Nanobody substitutions at the surface of a plant dynein light chain

A phenylalanine on one of the target's helices was the most distinctive residue of this site, offering a binder an aromatic ring to lean against. The site also held a methionine, a tyrosine flanked by glycines, and several charged side chains. The target was a dynein light chain from the flowering plant group Pentapetalae, and the binder was a nanobody of 112 residues. All structures and outcomes here came from computation, and no affinity was measured.

Target sequence: MLTVRILAADMPGFMQAHAFRCARTTLDSLEKFSSKHMAFNLKKEFDKGYGPAWHCIVGSSFGSFVTHSTGCFLYFSMDKLYILLFKTKVRSNAPH

Starting nanobody: EVQLVESGGGLVQAGGSLRLSCVASGINISGHEMAWYRQPPGNERDWVATIHDDESVYADSVKGRFTVSRDNAKNTLYLQMNSLEPEDTATYYCWDRLNNIWGQGTLVTVSS

In silico complex, binder last:
Amino acid sequence: MLTVRILAADMPGFMQAHAFRCARTTLDSLEKFSSKHMAFNLKKEFDKGYGPAWHCIVGSSFGSFVTHSTGCFLYFSMDKLYILLFKTKVRSNAPH
Amino acid sequence: EVQLVESGGGLVQAGGSLRLSCVASGINISGHEMAWYRQPPGNERDWVATIHDDESVYADSVKGRFTVSRDNAKNTLYLQMNSLEPEDTATYYCWDRLNNIWGQGTLVTVSS
Repeated sequence: MLTVRILAADMPGFMQAHAFRCARTTLDSLEKFSSKHMAFNLKKEFDKGYGPAWHCIVGSSFGSFVTHSTGCFLYFSMDKLYILLFKTKVRSNAPH
Repeated sequence: EVQLVESGGGLVQAGGSLRLSCVASGINISGHEMAWYRQPPGNERDWVATIHDDESVYADSVKGRFTVSRDNAKNTLYLQMNSLEPEDTATYYCWDRLNNIWGQGTLVTVSS
């Protein structure tokens, strides 16, 4: 079982679990780890599952300060990786 | 054998309402993460809403207008669609994330 520590969250529990599964699956599927591949998988999975626009940052050391949509923010660690996942609004085509 | 079957689609004027149903057979969907997606004509399939236990989340474009719900006794997922707009025109699909099973879809057409 991978060690996951939630560092900060504004996100429903089932979405947090989804992020953890996606991250675990990505780690298990790679012979050579890539933080870019992890960030890509999480962003794409969340765009498809909960609509755009999601952003994901993965690394061992970074500072961050972001604005995010309510209920769409998760900052967690998995082993020695720190993962920041959040959504911002995308303006759609104006209906009129 | 194992099926999700959507119904309730049709033609409706803008401002109107529809309620979609997704009846499951061959599986029990109680406690499953279930979702509604829609595919507008000529476009990719877009996420609409997800429900898990007593929590639900909605795409920004439908928040406040659509409500997802589930009746475990009837093994049925619902999507209540209010204040419909022409942009809501799409084929609507029910999805059981746990089993990765999709329904065949039900067409909703919203005319102005």

Residues are numbered sequentially along each chain, without an antibody numbering scheme. In the starting model, the nanobody's Glu33 in CDR1 and Thr50, His52, Glu55 and Val57 in CDR2 gathered around the target's Phe14, with Val57 also reaching Met15 and Tyr50. Framework residues Tyr37 and Trp47 hydrogen-bonded to the target backbone at Lys48 and Gly49, respectively. Arg97 in CDR3 hydrogen-bonded to the target's His18, close to the like charge of the target's Arg21. Each round altered the running best and was compared with it.

Round 1 made the substitution H52N in CDR2, and predicted binding was reduced. The histidine had rested against the target's Phe14, whereas the asparagine variant could not be docked with confidence. A small amide probably offered the phenyl ring less surface than an imidazole did.

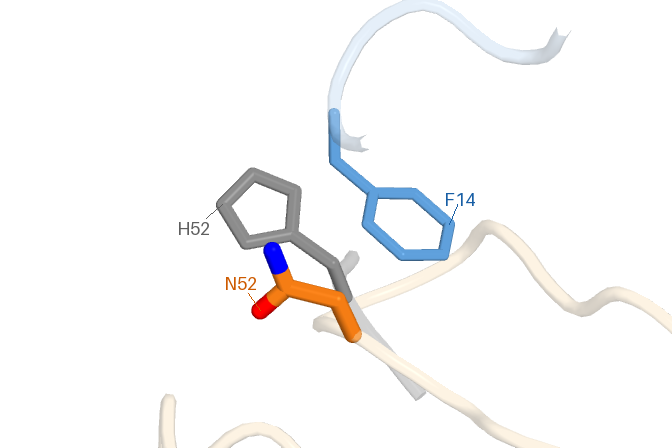
H52N beside the target's Phe14, with the old side chain in gray, the new one in orange and target residues in blue. Here and below, any dashes link polar atoms that lie close in one sampled model; some don't hold up in repeat predictions, and the text doesn't count them.

Round 2 tested H52E, which came out behind in the prediction. Again no reliable complex emerged. Both replacements had removed a flat ring, suggesting that ring-to-ring contact with the target's Phe14 mattered, and His52 stayed.

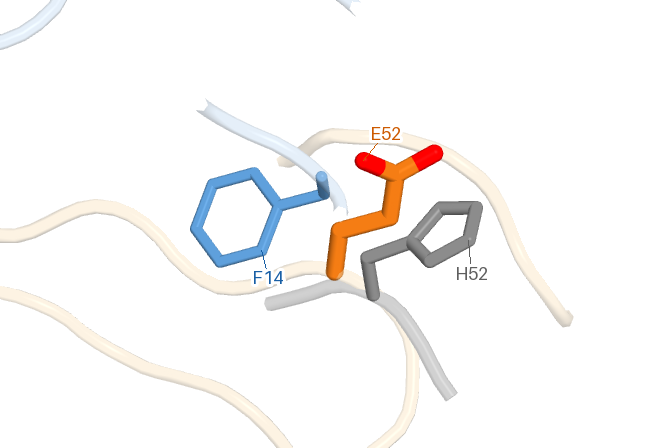
H52E next to the target's Phe14.

In round 3, E55N in CDR2 had a negative predicted effect. Glu55 had lain against the target's Phe14, but the position of the asparagine variant was uncertain. The side chain had become both shorter and neutral, and this result could not separate the two changes.

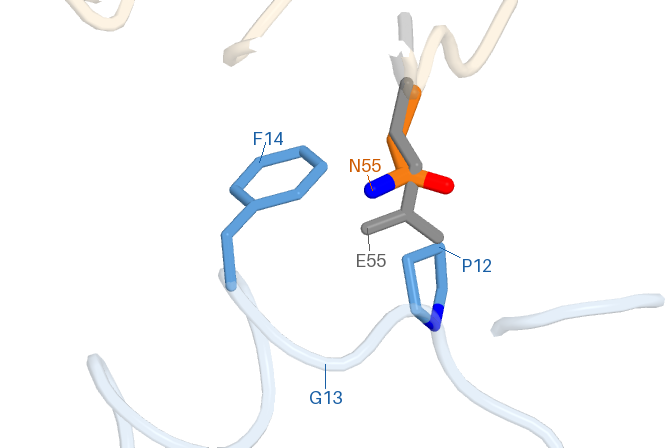
E55N with the target's Pro12, Gly13 and Phe14.

Round 4 introduced E33R in CDR1, and predicted binding was much weaker. Glu33 had touched the target's Phe14, and the variant had no dependable binding geometry. A long, positive side chain may have been unwelcome near the target's Arg21, where the binder already placed Arg97.

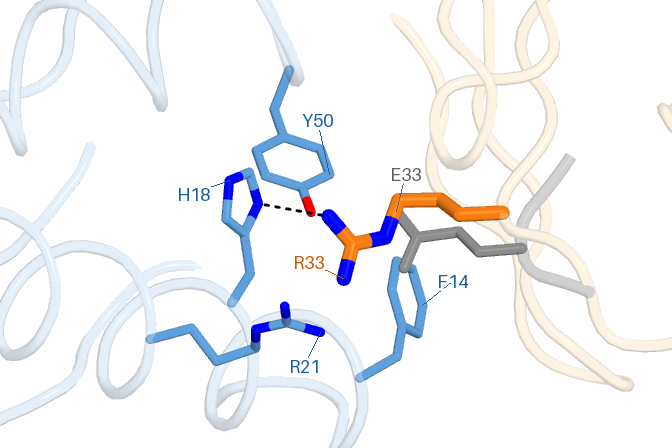
E33R among the target's Phe14, His18, Arg21 and Tyr50.

With E55Y in round 5, the design came out far behind in the prediction. Swapping the glutamate beside the target's Phe14 for an aromatic ring might have seemed a natural match, but no convincing complex formed in the model.

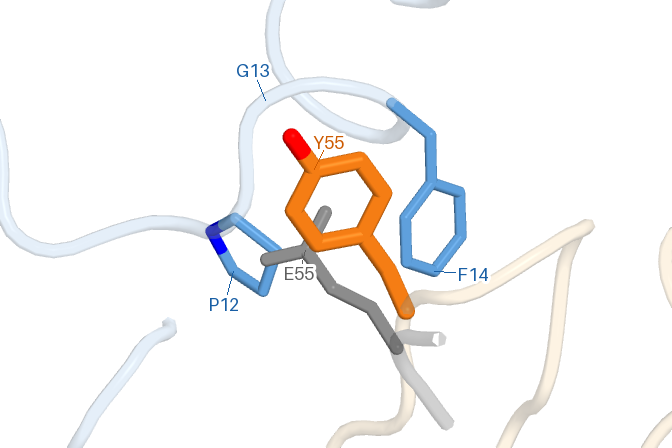
E55Y near the target's Pro12, Gly13 and Phe14.

Round 6 tried E55D, and predicted binding was essentially unchanged. Aspartate touched the target's Phe14 as glutamate had. Because it is about the size of asparagine, the comparison pointed to charge, more than length, as the useful property in this design. Glu55 was retained.

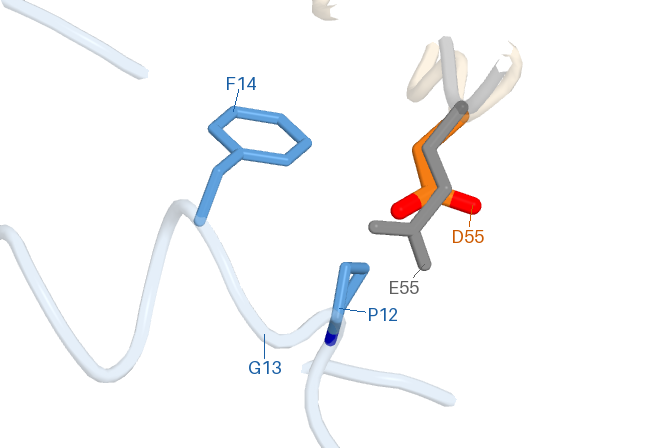
E55D alongside the target's Pro12, Gly13 and Phe14.

Round 7 made E55L, and the predicted effect was strongly negative. The glutamate's contact with the target's Phe14 gave way to an uncertain arrangement of the two proteins. All the neutral replacements so far had fallen behind, consistent with a role for the negative charge, although no salt bridge explained it.

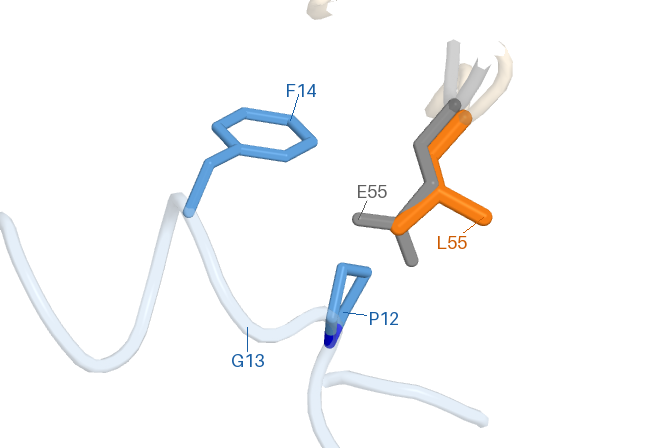
E55L facing the target's Pro12, Gly13 and Phe14.

Round 8 combined E33I, T50I and V57K, and predicted binding was greatly reduced. All three original side chains had bordered the target's Phe14, and the variant could not be placed reliably. With the changes made together, none could be blamed individually.

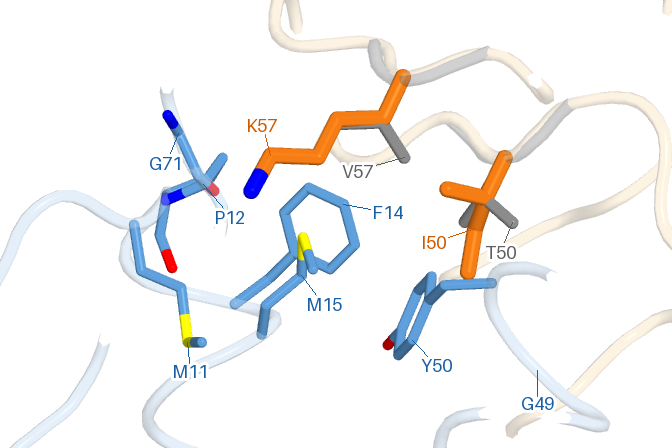
V57K and T50I, overlaid on the earlier design's pose, with target residues including Phe14, Met15, Gly49 and Tyr50.

Round 9 took V57K alone, which fell far behind in the prediction. Valine had nestled against the target's Phe14, Met15 and Tyr50, while the lysine variant gave no trustworthy complex. Burying a charge in that nonpolar patch was probably costly. This substitution could have accounted for the previous result, though that did not clear its partners.

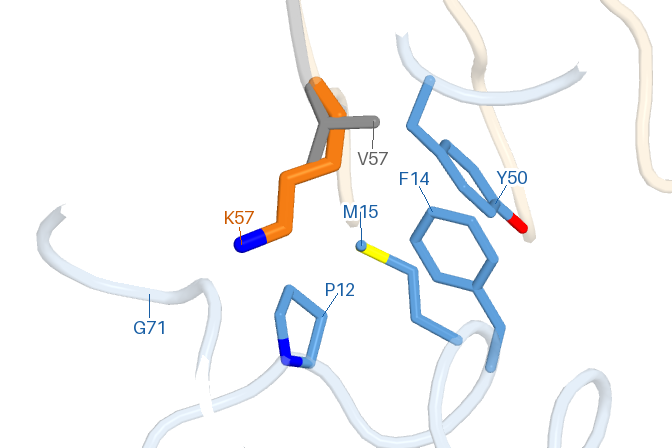
V57K, overlaid on the earlier design's pose, near the target's Pro12, Phe14, Met15 and Tyr50.

In round 10, E33L improved predicted binding. Where glutamate had touched the target's Phe14, leucine lay against Tyr50. The binder's Thr50 also left Phe14 for the target's Tyr50 and gained a hydrogen bond to the Gly49 backbone, while Trp95 in CDR3 met the target's Lys48. A nonpolar side chain seemed to settle the nanobody onto this stretch of helix. The variant became the running best.

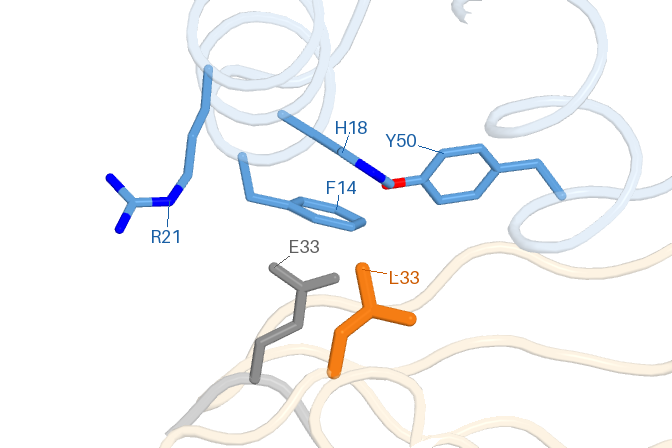
E33L with the target's Phe14, His18, Arg21 and Tyr50.

Round 11 made N100D in CDR3, and the design came out ahead in the prediction. Asparagine had hydrogen-bonded to the target's Lys48, and aspartate formed a salt bridge with it. Adding a complementary charge with almost no change in shape was the likely benefit. Asp100 was carried forward.

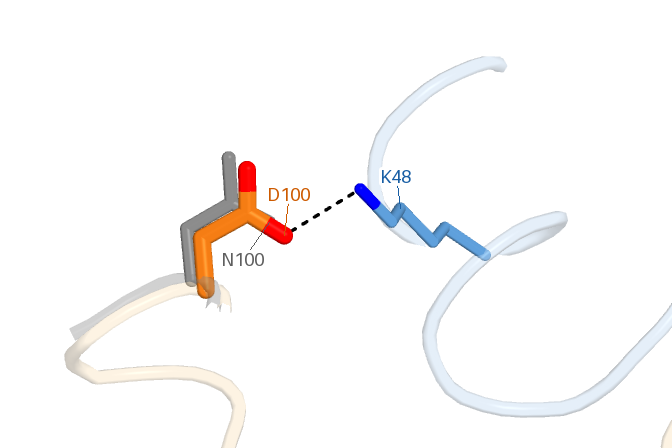
N100D beside the target's Lys48.

Round 12 brought together E55R, V57F and D100S, and predicted binding was far weaker. Arg55 still touched the target's Phe14, and Phe57 added Met15 to the Phe14 and Tyr50 contacts that valine made in the running best. Leu33 also reached the target's Gly49. Ser100, however, gave up the salt bridge to Lys48. Elsewhere, the binder's Asp60 lost a salt bridge to the target's Lys89, and Trp95 slipped off Gly49. Extra packing apparently did not offset the lost charge pairs, though no substitution was isolated.

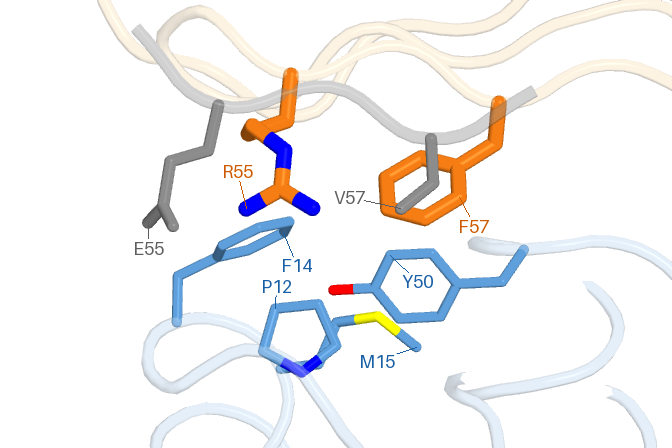
V57F and E55R with the target's Pro12, Phe14, Met15 and Tyr50.

Round 13 applied E55Y, V57I and W95D, with a large negative predicted effect. Tyr55 extended from the target's Phe14 to Pro12 and Met15, but Ile57 left Phe14 and only grazed Tyr50, Cys72 and Lys87. Asp95 made no lasting contact where tryptophan had covered the target's Lys48 and Gly49, and the binder's Asp60 again parted from Lys89. Losing the broad indole was a plausible cause, but E55Y had also fared poorly alone in the starting design.

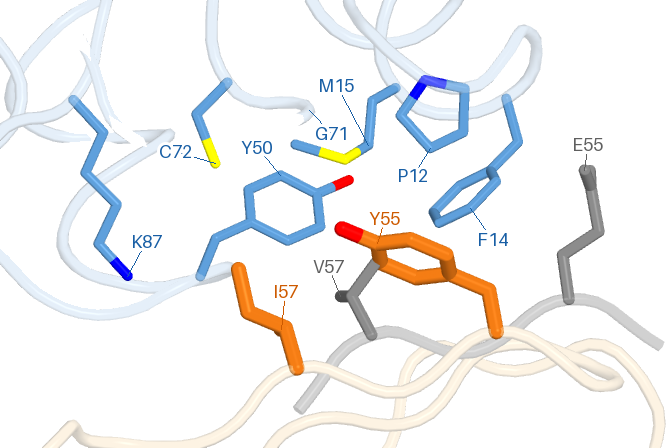
V57I and E55Y among target residues including Pro12, Phe14, Met15, Tyr50, Cys72 and Lys87.

In round 14, L33I reduced predicted binding. Isoleucine touched the target's Phe14 and His18 instead of Tyr50. The binder's Val57 lost its hold on Phe14 and Tyr50, and Asp60 lost its salt bridge. Since the two isomers are similarly hydrophobic, shape was the likely difference: isoleucine branches closer to the backbone. Leu33 remained.

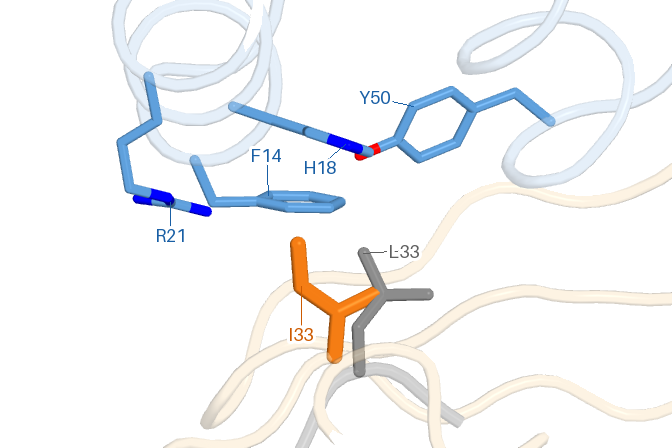
L33I amid the target's Phe14, His18, Arg21 and Tyr50.

Round 15 tested T50S in CDR2, and predicted binding was stronger. Like threonine, serine hydrogen-bonded to the backbone of the target's Gly49 and touched the target's Tyr50. The unchanged contacts did not explain the gain, although dropping a methyl group may have eased a tight fit. Ser50 joined the running best.

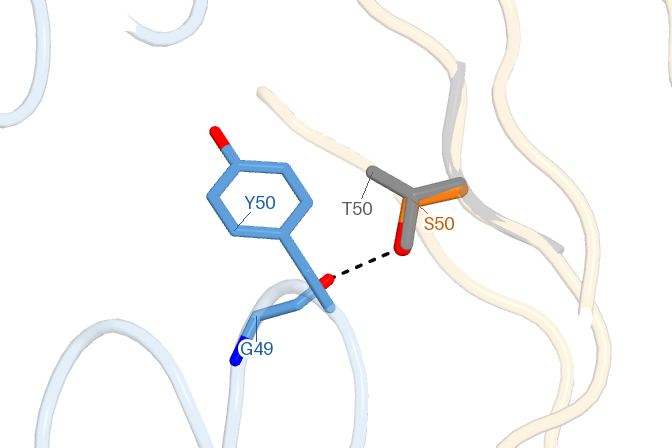
T50S against the target's Gly49 and Tyr50.

Round 16 combined N28T, G31N and E55F, and came out behind in the prediction. Positions 28 and 31 in CDR1 made no stable target contact before or after. Phe55 met the target's Pro12 in place of the glutamate's contact with Phe14. The binder's Trp47 lost its hydrogen bond to Gly49, and Ser50 and Val57 both drew away from the target's Tyr50. The variant was set aside.

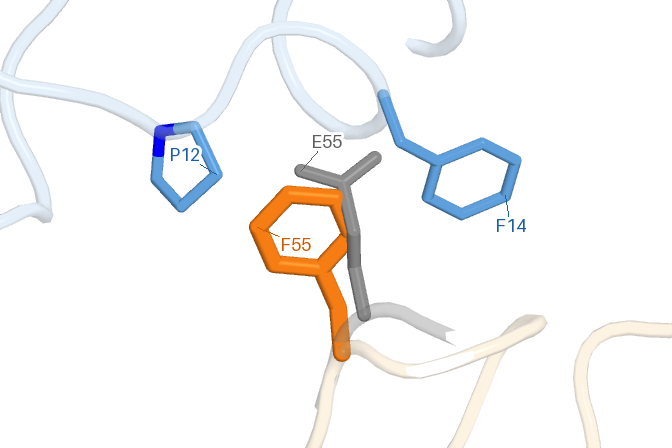
E55F near the target's Pro12 and Phe14.

Round 17 made E55F alone, and predicted binding stayed about level. The ring now spanned the target's Pro12, Phe14 and Met15, and Leu33 gained contact with Gly49, but the same losses occurred at the binder's Trp47, Ser50 and Val57. Gains and losses apparently balanced, so the running best stood. Evidently a negative charge at position 55 was dispensable in this design. The previous setback therefore seemed to involve one or both CDR1 substitutions, perhaps through loop shape.

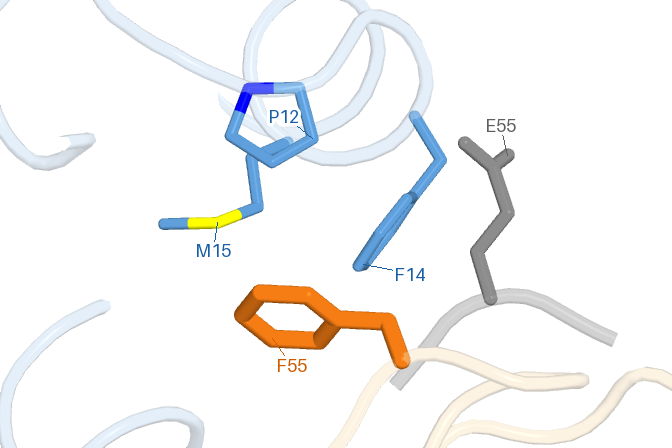
E55F with the target's Pro12, Phe14 and Met15.

Round 18 joined N28T, E55F and V57I, and the predicted effect was positive. Phe55 again covered the target's Pro12, Phe14 and Met15. Ile57 traded valine's packing on Phe14 and Tyr50 for glancing contact with Tyr50, Cys72 and Lys87, and Thr28 stayed clear of the target. Leu33 reached Gly49, and Trp47 gained Pro52 while losing its hydrogen bond to Gly49. Ser50 left the target's Tyr50, and Arg97 lost its hydrogen bond to His18. Since E55F alone had been neutral, the gain seemed to need N28T, V57I or both, but the contacts did not show why. All three were kept.

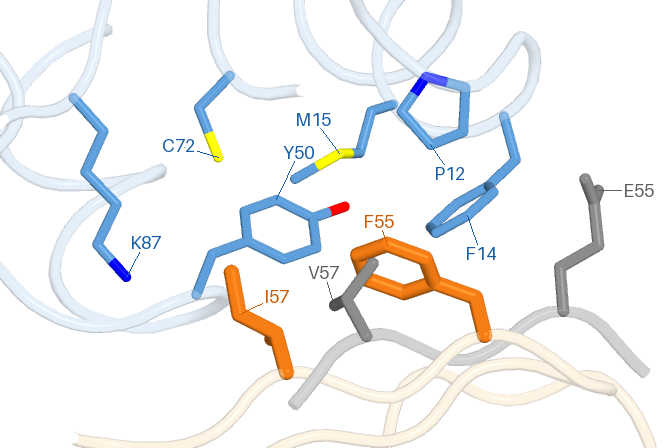
V57I and E55F with the target's Pro12, Phe14, Met15, Tyr50, Cys72 and Lys87.

That variant was the best overall, carrying N28T, E33L, T50S, E55F, V57I and N100D. Its interface was modelled with confidence, and its predicted binding was far stronger than that of the starting nanobody.

Final nanobody: EVQLVESGGGLVQAGGSLRLSCVASGITISGHLMAWYRQPPGNERDWVASIHDDFSIYADSVKGRFTVSRDNAKNTLYLQMNSLEPEDTATYYCWDRLNDIWGQGTLVTVSS

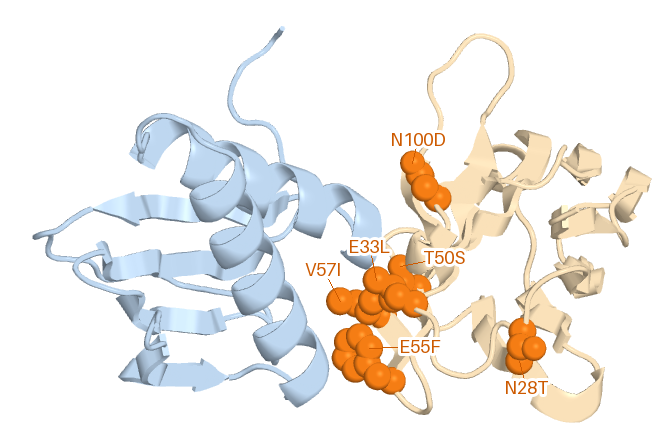
The final complex, with the target in pale blue, the binder in pale orange and side chains that differ from the start as orange spheres.

Taken together, the predictions favored a binder that covered two neighboring patches. At the target's Pro12, Phe14 and Met15, they favored keeping the ring of His52. Position 55 depended on context: acidic residues did best in the starting design, while phenylalanine served in the later one. Position 57 carried a compact nonpolar side chain, valine or, alongside other changes, isoleucine.

Along the target's Lys48 to Pro52, the predictions favored leucine at binder position 33, serine at 50 to bond with the Gly49 backbone, and aspartate at 100 to pair with Lys48. The binder's Trp47 and Trp95 supplied broad packing surfaces, and Tyr37 held the Lys48 backbone. Arg97 lay against the target's His18 and formed a salt bridge with Glu45, despite the nearby Arg21, though none of those four binder residues was varied alone. The predictions disfavored positive charge at 33 or 57, isoleucine in place of Leu33, ringless polar replacements for His52, and combinations that sacrificed Trp95 or Asp100.